# An antibody Fv against A1AO H+ ATPase subunit F

The surface covered by this antibody Fv lay on subunit F of the A1AO H+ ATPase from Thermoplasmatales. It comprised a helix and its adjoining loop near the N-terminus, together with a later helix and the acidic C-terminal tail. All structures were modelled, and each effect on binding was calculated rather than measured.

Target: MNNICVIGERELITGFKLIGIGDAFEFKDKNDVLRIFNAKKYKYIFLSQSTERYFNENELNILKSSIDPLVIFVPMPGISEEESVFELAKRILGIDIGD

Starting design: VH: QVQLQQSGADLVRPGASVKLSCTASGFTVKNSLLHWVKQRPEQGLEWIGRIVLKLEIFKYAPKFQDKATLTADTSSNTAYLQLSSLTSEDTAVYYCGRVFAPKSWGQGTTLTVSS VL: DIVMTQSQKLMSTSVGDRVSITCKASQIVDNTVAWYQQKPGQSPKPLIYLASNRYTGVPDRFTGSGSGTDFTLTINNVQSDDLADYFCLQIDPDTGTFGAGTKLELK

The two are predicted to dock like this:
């Protein structure tokens, strides 16, 4: 899968893998995100919104203003909320994988 | 009501191609993850592939990469499995389905390949 | 090229028993393993996803467990309605592989 990459929490990654997106990376370090972004390998990068706090203002501006790759920041549930893999796929990708 | 309606039984000759259909009600094929599965009369399920039309994802098990082609038509809300170069080994029931829903599998299409 | 092996083709049981059906992967796999039930003349029905999660509407007597290479479907207090074929499925982003199935029947 060359068009789409996802970076974030394990729950986010699992949802994408079930749909058939193999370039799915657990977030460890902002430098990995910047490396993936700068390689220009993907058309779309889905990035957990929780990672925003690790980037400085210039880095965020570059990520948020990019057209190619397009970086999509994904809100994730708070500590007190639960979200099934079904709900996640539908919310983020608009894909119905069943109930 | 969510349903998948598959095309009727088909009898075809070796060497031909066939296109099996799977029409969705209660949800859209474009926005769904659909799988195709083969089952021969002795039992046993074989995963053929998946289609996620919205994301242009088409994935096939290695055994089926040269046998099967998955497509879909949004205007008719129908997914298709095309099988080429048919042999007696392709005689089977074919299912389309959503992996995680108890009523989201079609009723199956029996394909018979015979001289 | 993952192979999912269900070593027991046929298992005989009695109503009320506890039965464990196993599925072994040929290499370490993600926990994206599912279990299906199928009765004669019917389409497969999903029971378990992500190795251990019951799909809504599946009775609690069905439990899934395992990781790595070894996955198990356990049926507690077997009912006559549970007599069926059972298949594991491993899904990864590129492919999917079913086990050959285990038939559960009455003694």
């Amino acid at each position: 899968m060359n068009n789409i990459c996802v970076i974030g929490e394990r729950e986010l990654i699992t949802g994408f893998k079930l749909i058939g997106i193999g370039d799915a990376f657990e977030f460890k370090d902002k430098n990995d995100v910047l490396r993936i972004f700068n390689a220009k390998k993907y058309k779309y990068i889905f990035l957990s919104q929780s990672t925003e706090r690790y980037f400085n203002e210039n880095e965020l501006n570059i990520l948020k203003s990019s057209i190619d790759p397009l970086v999509i920041f994904v809100p994730m549930p708070g500590i007190s909320e639960e979200e099934s893999v079904f709900e996640l796929a539908k919310r983020i990708l608009g894909i119905d994988i069943g109930d | 009501q969510v349903q998948l309606q598959q095309s009727g039984a088909d009898l075809v000759r070796p060497g031909a191609s066939v296109k099996l259909s799977c029409t969705a009600s209660g949800f859209t094929v474009k926005n769904s993850l659909l799988h195709w599965v083969k089952q021969r009369p002795e039992q046993g399920l074989e995963w053929i592939g998946r289609i996620v039309l919205k994301l242009e994802i088409f994935k096939y098990a290695p055994k089926f990469q040269d046998k099967a082609t998955l497509t879909a038509d949004t205007s008719s809300n129908t997914a298709y499995l095309q099988l080429s170069s048919l042999t007696s080994e392709d005689t089977a029931v074919y299912y389309c389905g959503r992996v995680f829903a108890p009523k989201s599998w079609g009723q199956g299409t029996t394909l018979t390949v015979s001289s | 090229d993952i192979v999912m092996t269900q070593s027991q083709k046929l298992m005989s049981t009695s109503v009320g028993d506890r039965v464990s059906i196993t599925c072994k992967a040929s290499q370490i796999v993600d926990n994206t393993v599912a279990w299906y039930q199928q009765k004669p003349g019917q389409s497969p029905k999903p029971l378990i996803y992500l190795a251990s999660n019951r799909y809504t509407g599946v009775p609690d007597r069905f439990t899934g467990s395992g990781s790595g290479t070894d996955f198990t479907l356990t049926i507690n207090n077997v009912q006559s309605d549970d007599l069926a074929d059972y298949f594991c499925l491993q899904i990864d982003p590129d492919t999917g592989t079913f086990g050959a199935g285990t038939k559960l029947e009455l003694k």

Antibody residues are marked HC (heavy chain) or LC (light chain), and unmarked residues belong to the target. Numbering runs sequentially along each chain. Each mutant was made from, and compared with, the best design so far, called the working design.

## The flanks of CDR-H1 and CDR-H2

HC F27N was predicted to weaken binding sharply. The CDR-H1 phenylalanine had only grazed D96, yet the mutant had no reliable docked structure. Aromatic residues here commonly support the loop from within, a job for which a small, polar asparagine is poorly suited.

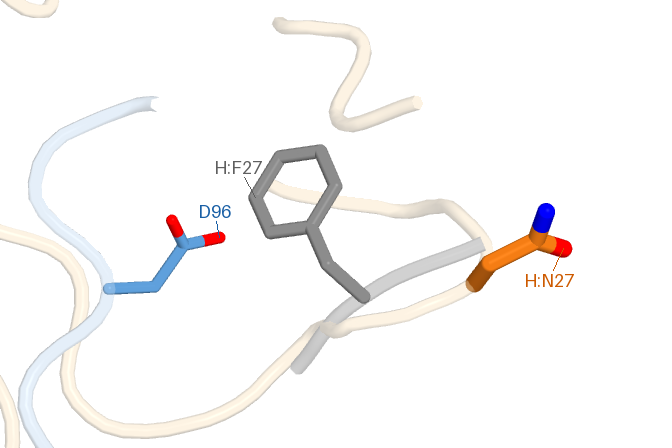
HC F27N near D96, with the old side chain gray, the new one orange and target residues blue. In every panel, a dashed line is a polar contact in that particular model; only those that persist from model to model count as bonds in the text.

HC R50Y underperformed badly in silico. The CDR-H2 arginine had rested against G20, whereas tyrosine lay on I21 and hydrogen-bonded to its backbone. The Fv shifted, gaining some contacts but parting HC V52 from I19 and LC T32 from L18. The rigid ring apparently could not fit without disturbing its neighbours.

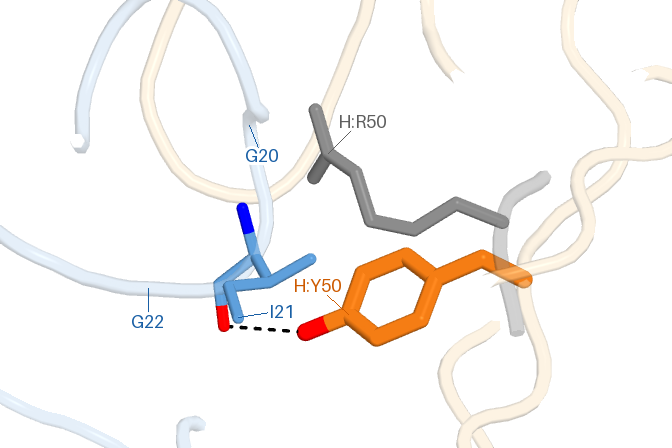
HC R50Y beside G20, I21 and G22, with the old binder laid onto the new pose.

The calculation strongly disfavored HC F27V, HC I57Q and LC L50P together. No dependable pose emerged. The changes removed the HC F27 ring and the hydrophobic side chains that had met I19 and I21 (HC I57) and V85 (LC L50), so any of them might have been responsible.

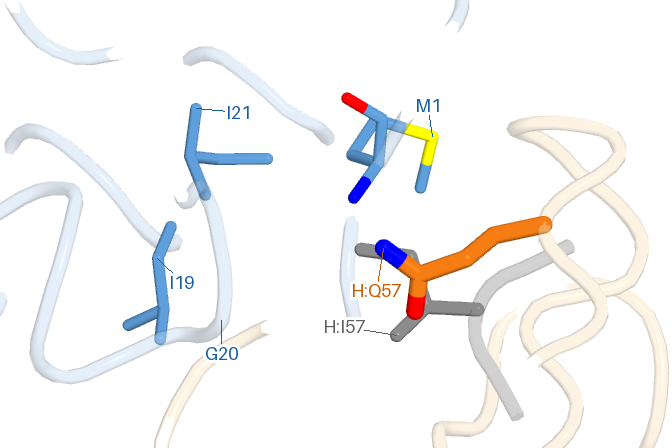
HC I57Q with M1, I19, G20 and I21.

HC F27R was predicted to bind far worse. Although a positive charge might seem suited to nearby D96, the complex could not be modelled with confidence. As with asparagine, loss of the ring's structural support was a plausible cause.

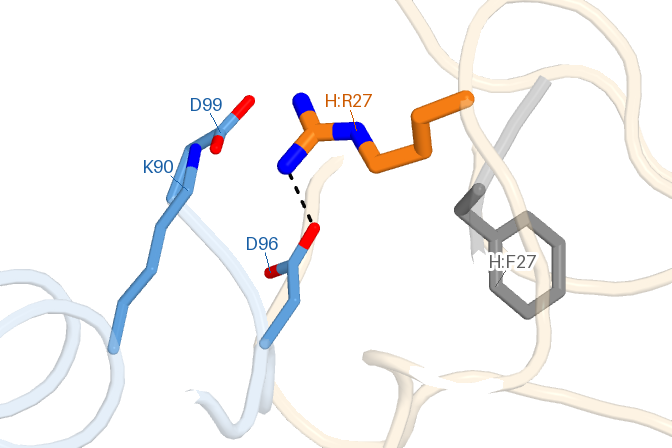
HC F27R with K90, D96 and D99.

## CDR-H3 and the light-chain face

HC A101S was predicted to boost binding and entered the working design. Both alanine and serine merely brushed G98 and D99, so the immediate contacts did not explain the gain. A small hydroxyl group suits a polar tail, however, and later models showed it hydrogen-bonded to D99.

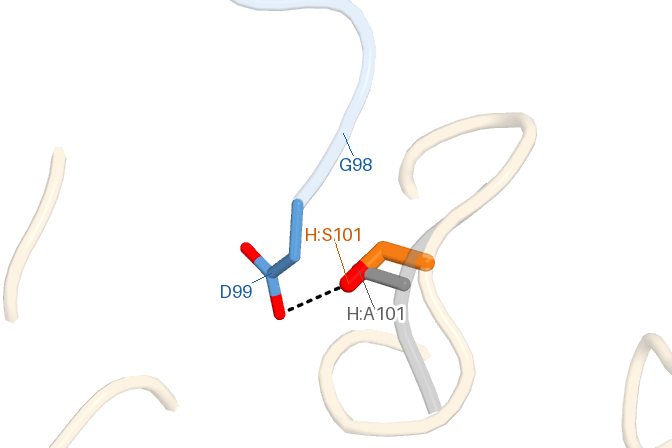
HC A101S beside G98 and D99.

LC I91V left predicted binding about the same and was not kept. Isoleucine had no persistent target contact, and valine only skimmed L18, suggesting that this CDR-L3 position was peripheral.

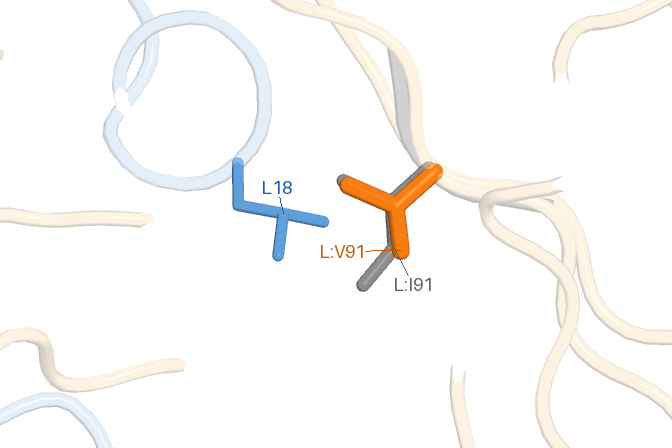
LC I91V near L18.

LC Y55H outperformed the working design in silico and was carried forward. Tyrosine had lain against F86, while histidine made no lasting contact in this model. Elsewhere, HC R50 gained a hydrogen bond to the L18 backbone, and HC F100 formed a main-chain hydrogen bond with D99. The smaller ring may have let the heavy chain settle more favorably.

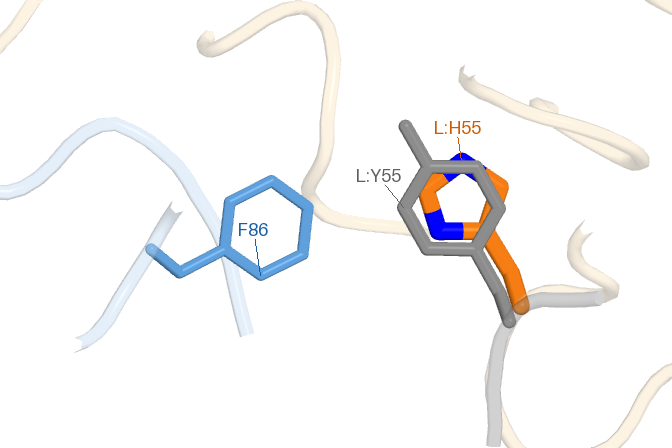
LC Y55H beside F86.

Combining HC K54Y, HC F100G and LC P93Y was predicted to diminish binding greatly. HC F100 had nestled against L18, F86 and I97, and glycine gave up that packing and the bond to D99. HC Y54 rested on G94 in place of the lysine's contacts with L93 and I95, while LC Y93 covered the same residues as proline. HC L33 also lost its hold on D96 and I97. Removal of the phenyl ring was a likely cause, though it was not tested alone.

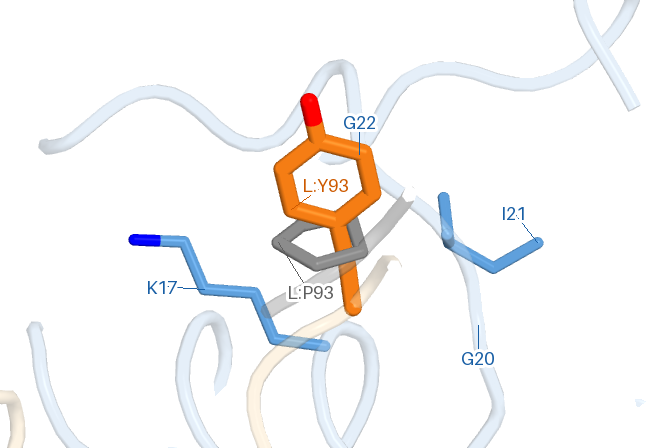
LC P93Y with K17, G20, I21 and G22.

## Around the tail and K17

HC L33A made little difference to the calculated binding, and leucine stayed. Alanine lost the packing on I19 and I97 but preserved the main-chain hydrogen bond with D96. The backbone at this position therefore seemed more important than the side chain.

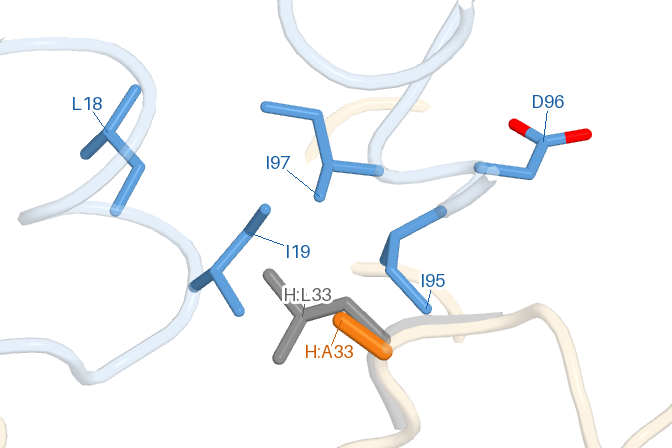
HC L33A with L18, I19, I95, D96 and I97.

A mutant carrying LC D30Y, LC Y49V and LC D92Y was heavily disfavored by the calculation. LC Y30 exchanged a salt bridge with K17 for packing and a hydrogen bond with R10. LC Y92 leaned on K17, which the aspartate had scarcely reached, and LC V49 still met F86. LC P93 lost contact with K17 and G20, and HC F100 its bond to D99. Removing negative charge around a lysine may have contributed, but the changes were not separated.

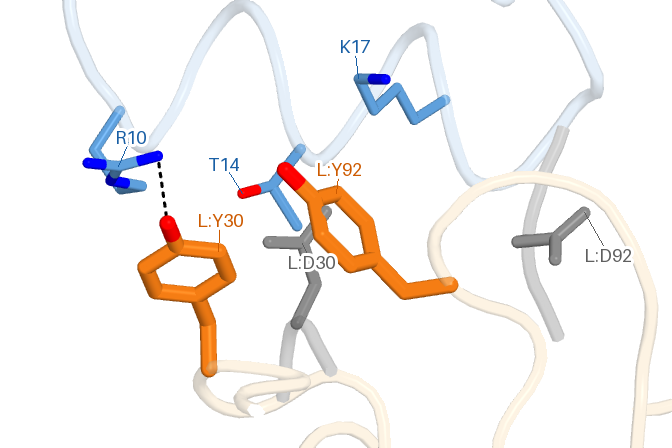
LC D30Y and LC D92Y with R10, T14 and K17.

HC K30R was essentially neutral in silico and was set aside. Neither residue engaged the target consistently, and the charge was conserved.

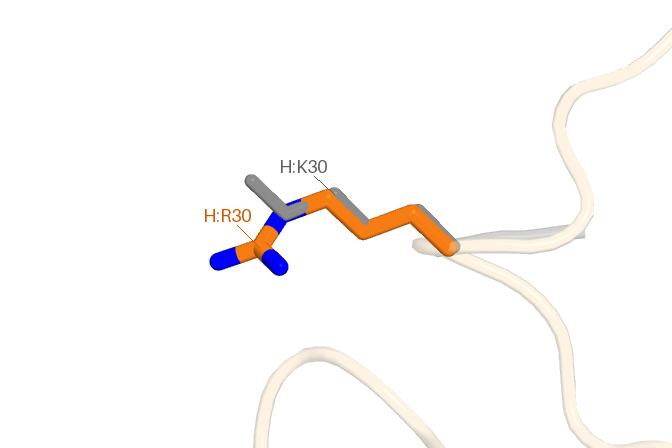
HC K30R, with no target residue close enough to be drawn.

With HC R50E, HC I57V and HC S101Y, the Fv was predicted to bind much worse. Its placement on the target became uncertain. Glutamate cannot donate arginine's hydrogen bond to the L18 backbone, valine offered less reach toward I19 and I21, and tyrosine put a large ring where serine had bonded to D99. Their individual effects remained unknown.

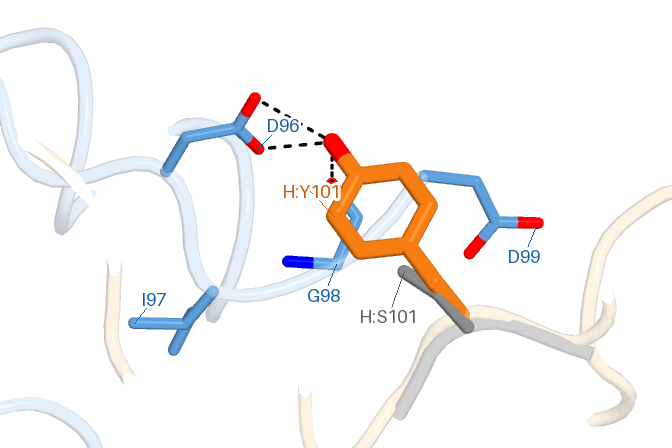
HC S101Y with D96, I97, G98 and D99.

HC L33W, HC S101H and LC Y49I jointly were predicted to weaken binding severely. Tryptophan added contact with L18 to that with I19 and I97, but the main-chain bond to D96 disappeared. Histidine touched D99 without serine's hydrogen bond, and HC F100 lost its own bond to that residue. LC I49 remained against F86. Extra bulk beside the tail may have pushed these bonds out of alignment.

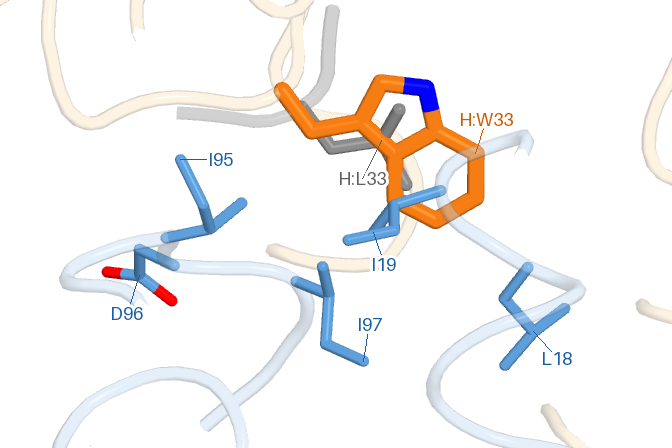
HC L33W with L18, I19, I95, D96 and I97.

## Along the G20 loop and I95

HC I57L, HC V99I and LC P93A were together predicted to strengthen binding, and all joined the working design. HC L57 moved from the isoleucine's place on I19 and I21 to G20. LC A93 kept K17 and G20 but released I21 and G22, and HC residue 99 remained out of steady contact. New hydrogen bonds linked HC R50 to the K17 backbone and HC K59 to that of G20, while LC Y49 reached V85. These gains apparently outweighed some lost hydrophobic packing, although no single change could be credited.

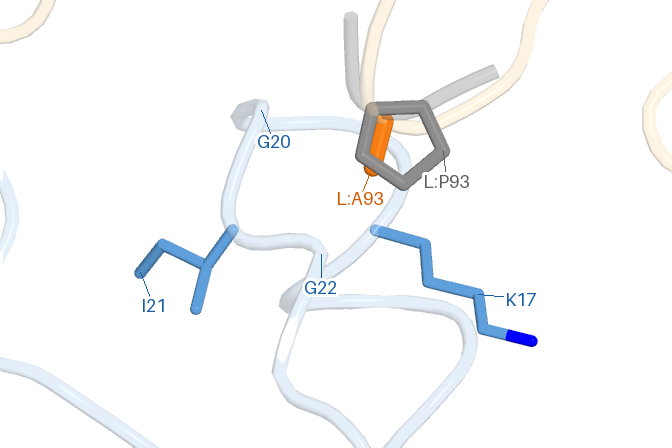
LC P93A with K17, G20, I21 and G22.

HC N31M neither raised nor lowered predicted binding appreciably, so asparagine was retained. Both residues bonded to D96 through the main chain, which probably explained the tolerance.

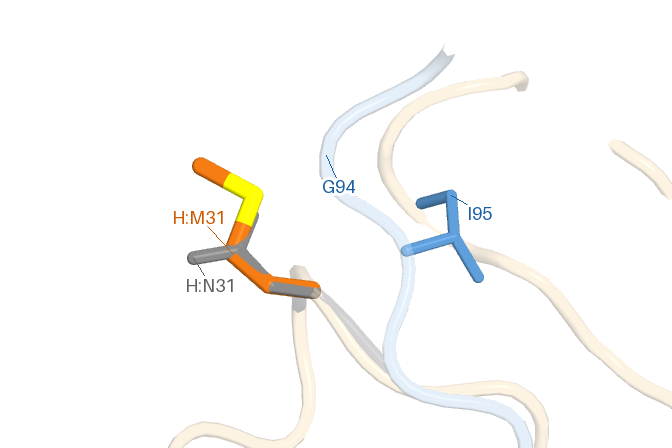
HC N31M near G94 and I95.

The set HC R50T, HC L55W and LC R54N fell far short of the working design in silico. Tryptophan extended the leucine's contact with I95 to I4, Y44 and L93, and hydrogen-bonded to the L93 backbone. Threonine, however, lost the arginine's bonds to K17 and L18 and its packing on I19 and G20. LC residue 54 stayed clear of the target. The loss of HC R50 was a plausible but unisolated cause.

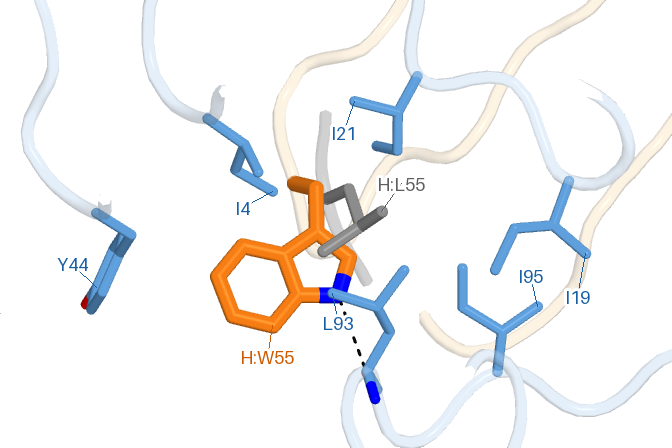
HC L55W with I4, I19, I21, Y44, L93 and I95.

## The interface as a whole

The best design carried HC I57L, HC V99I, HC A101S, LC Y55H and LC P93A. It had a confidently modelled interface and was predicted to bind far better than the starting Fv.

Final design: VH: QVQLQQSGADLVRPGASVKLSCTASGFTVKNSLLHWVKQRPEQGLEWIGRIVLKLELFKYAPKFQDKATLTADTSSNTAYLQLSSLTSEDTAVYYCGRIFSPKSWGQGTTLTVSS VL: DIVMTQSQKLMSTSVGDRVSITCKASQIVDNTVAWYQQKPGQSPKPLIYLASNRHTGVPDRFTGSGSGTDFTLTINNVQSDDLADYFCLQIDADTGTFGAGTKLELK

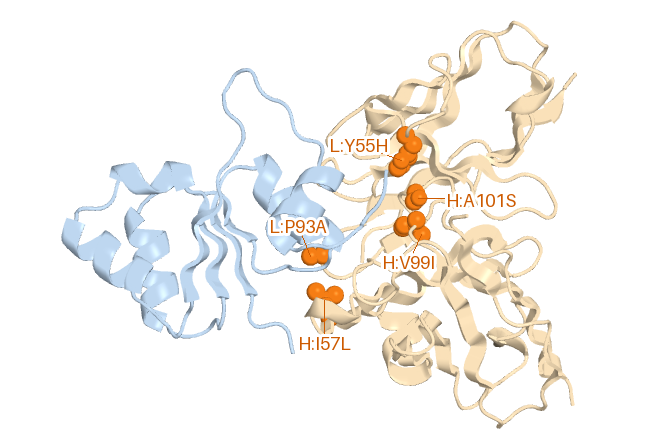
The final complex, with the target pale blue, the binder pale orange and side chains that differ from the start as orange spheres.

The predictions favored a binder that satisfied the target's exposed backbone and charges. Long hydrogen-bond donors, HC R50 and HC K59, met the backbone at K17, L18 and G20, and HC K54 met that of L93. The main chain of HC N31, HC L33 and HC F100 held D96 and D99, while salt bridges joined HC R98 to D96 and LC D30 to K17.

Nonpolar packing completed the modelled interface. HC F100 covered L18 and F86, HC V52 and HC L55 covered I95, and LC Y49, LC L50 and LC H55 lined V85 and F86. The calculations preferred a small serine at HC 101 and histidine over tyrosine at LC 55. They argued against replacing HC F27 or HC R50 and, less certainly, against removing the HC F100 ring, neutralizing the aspartates near K17 or crowding the tail with large aromatic side chains.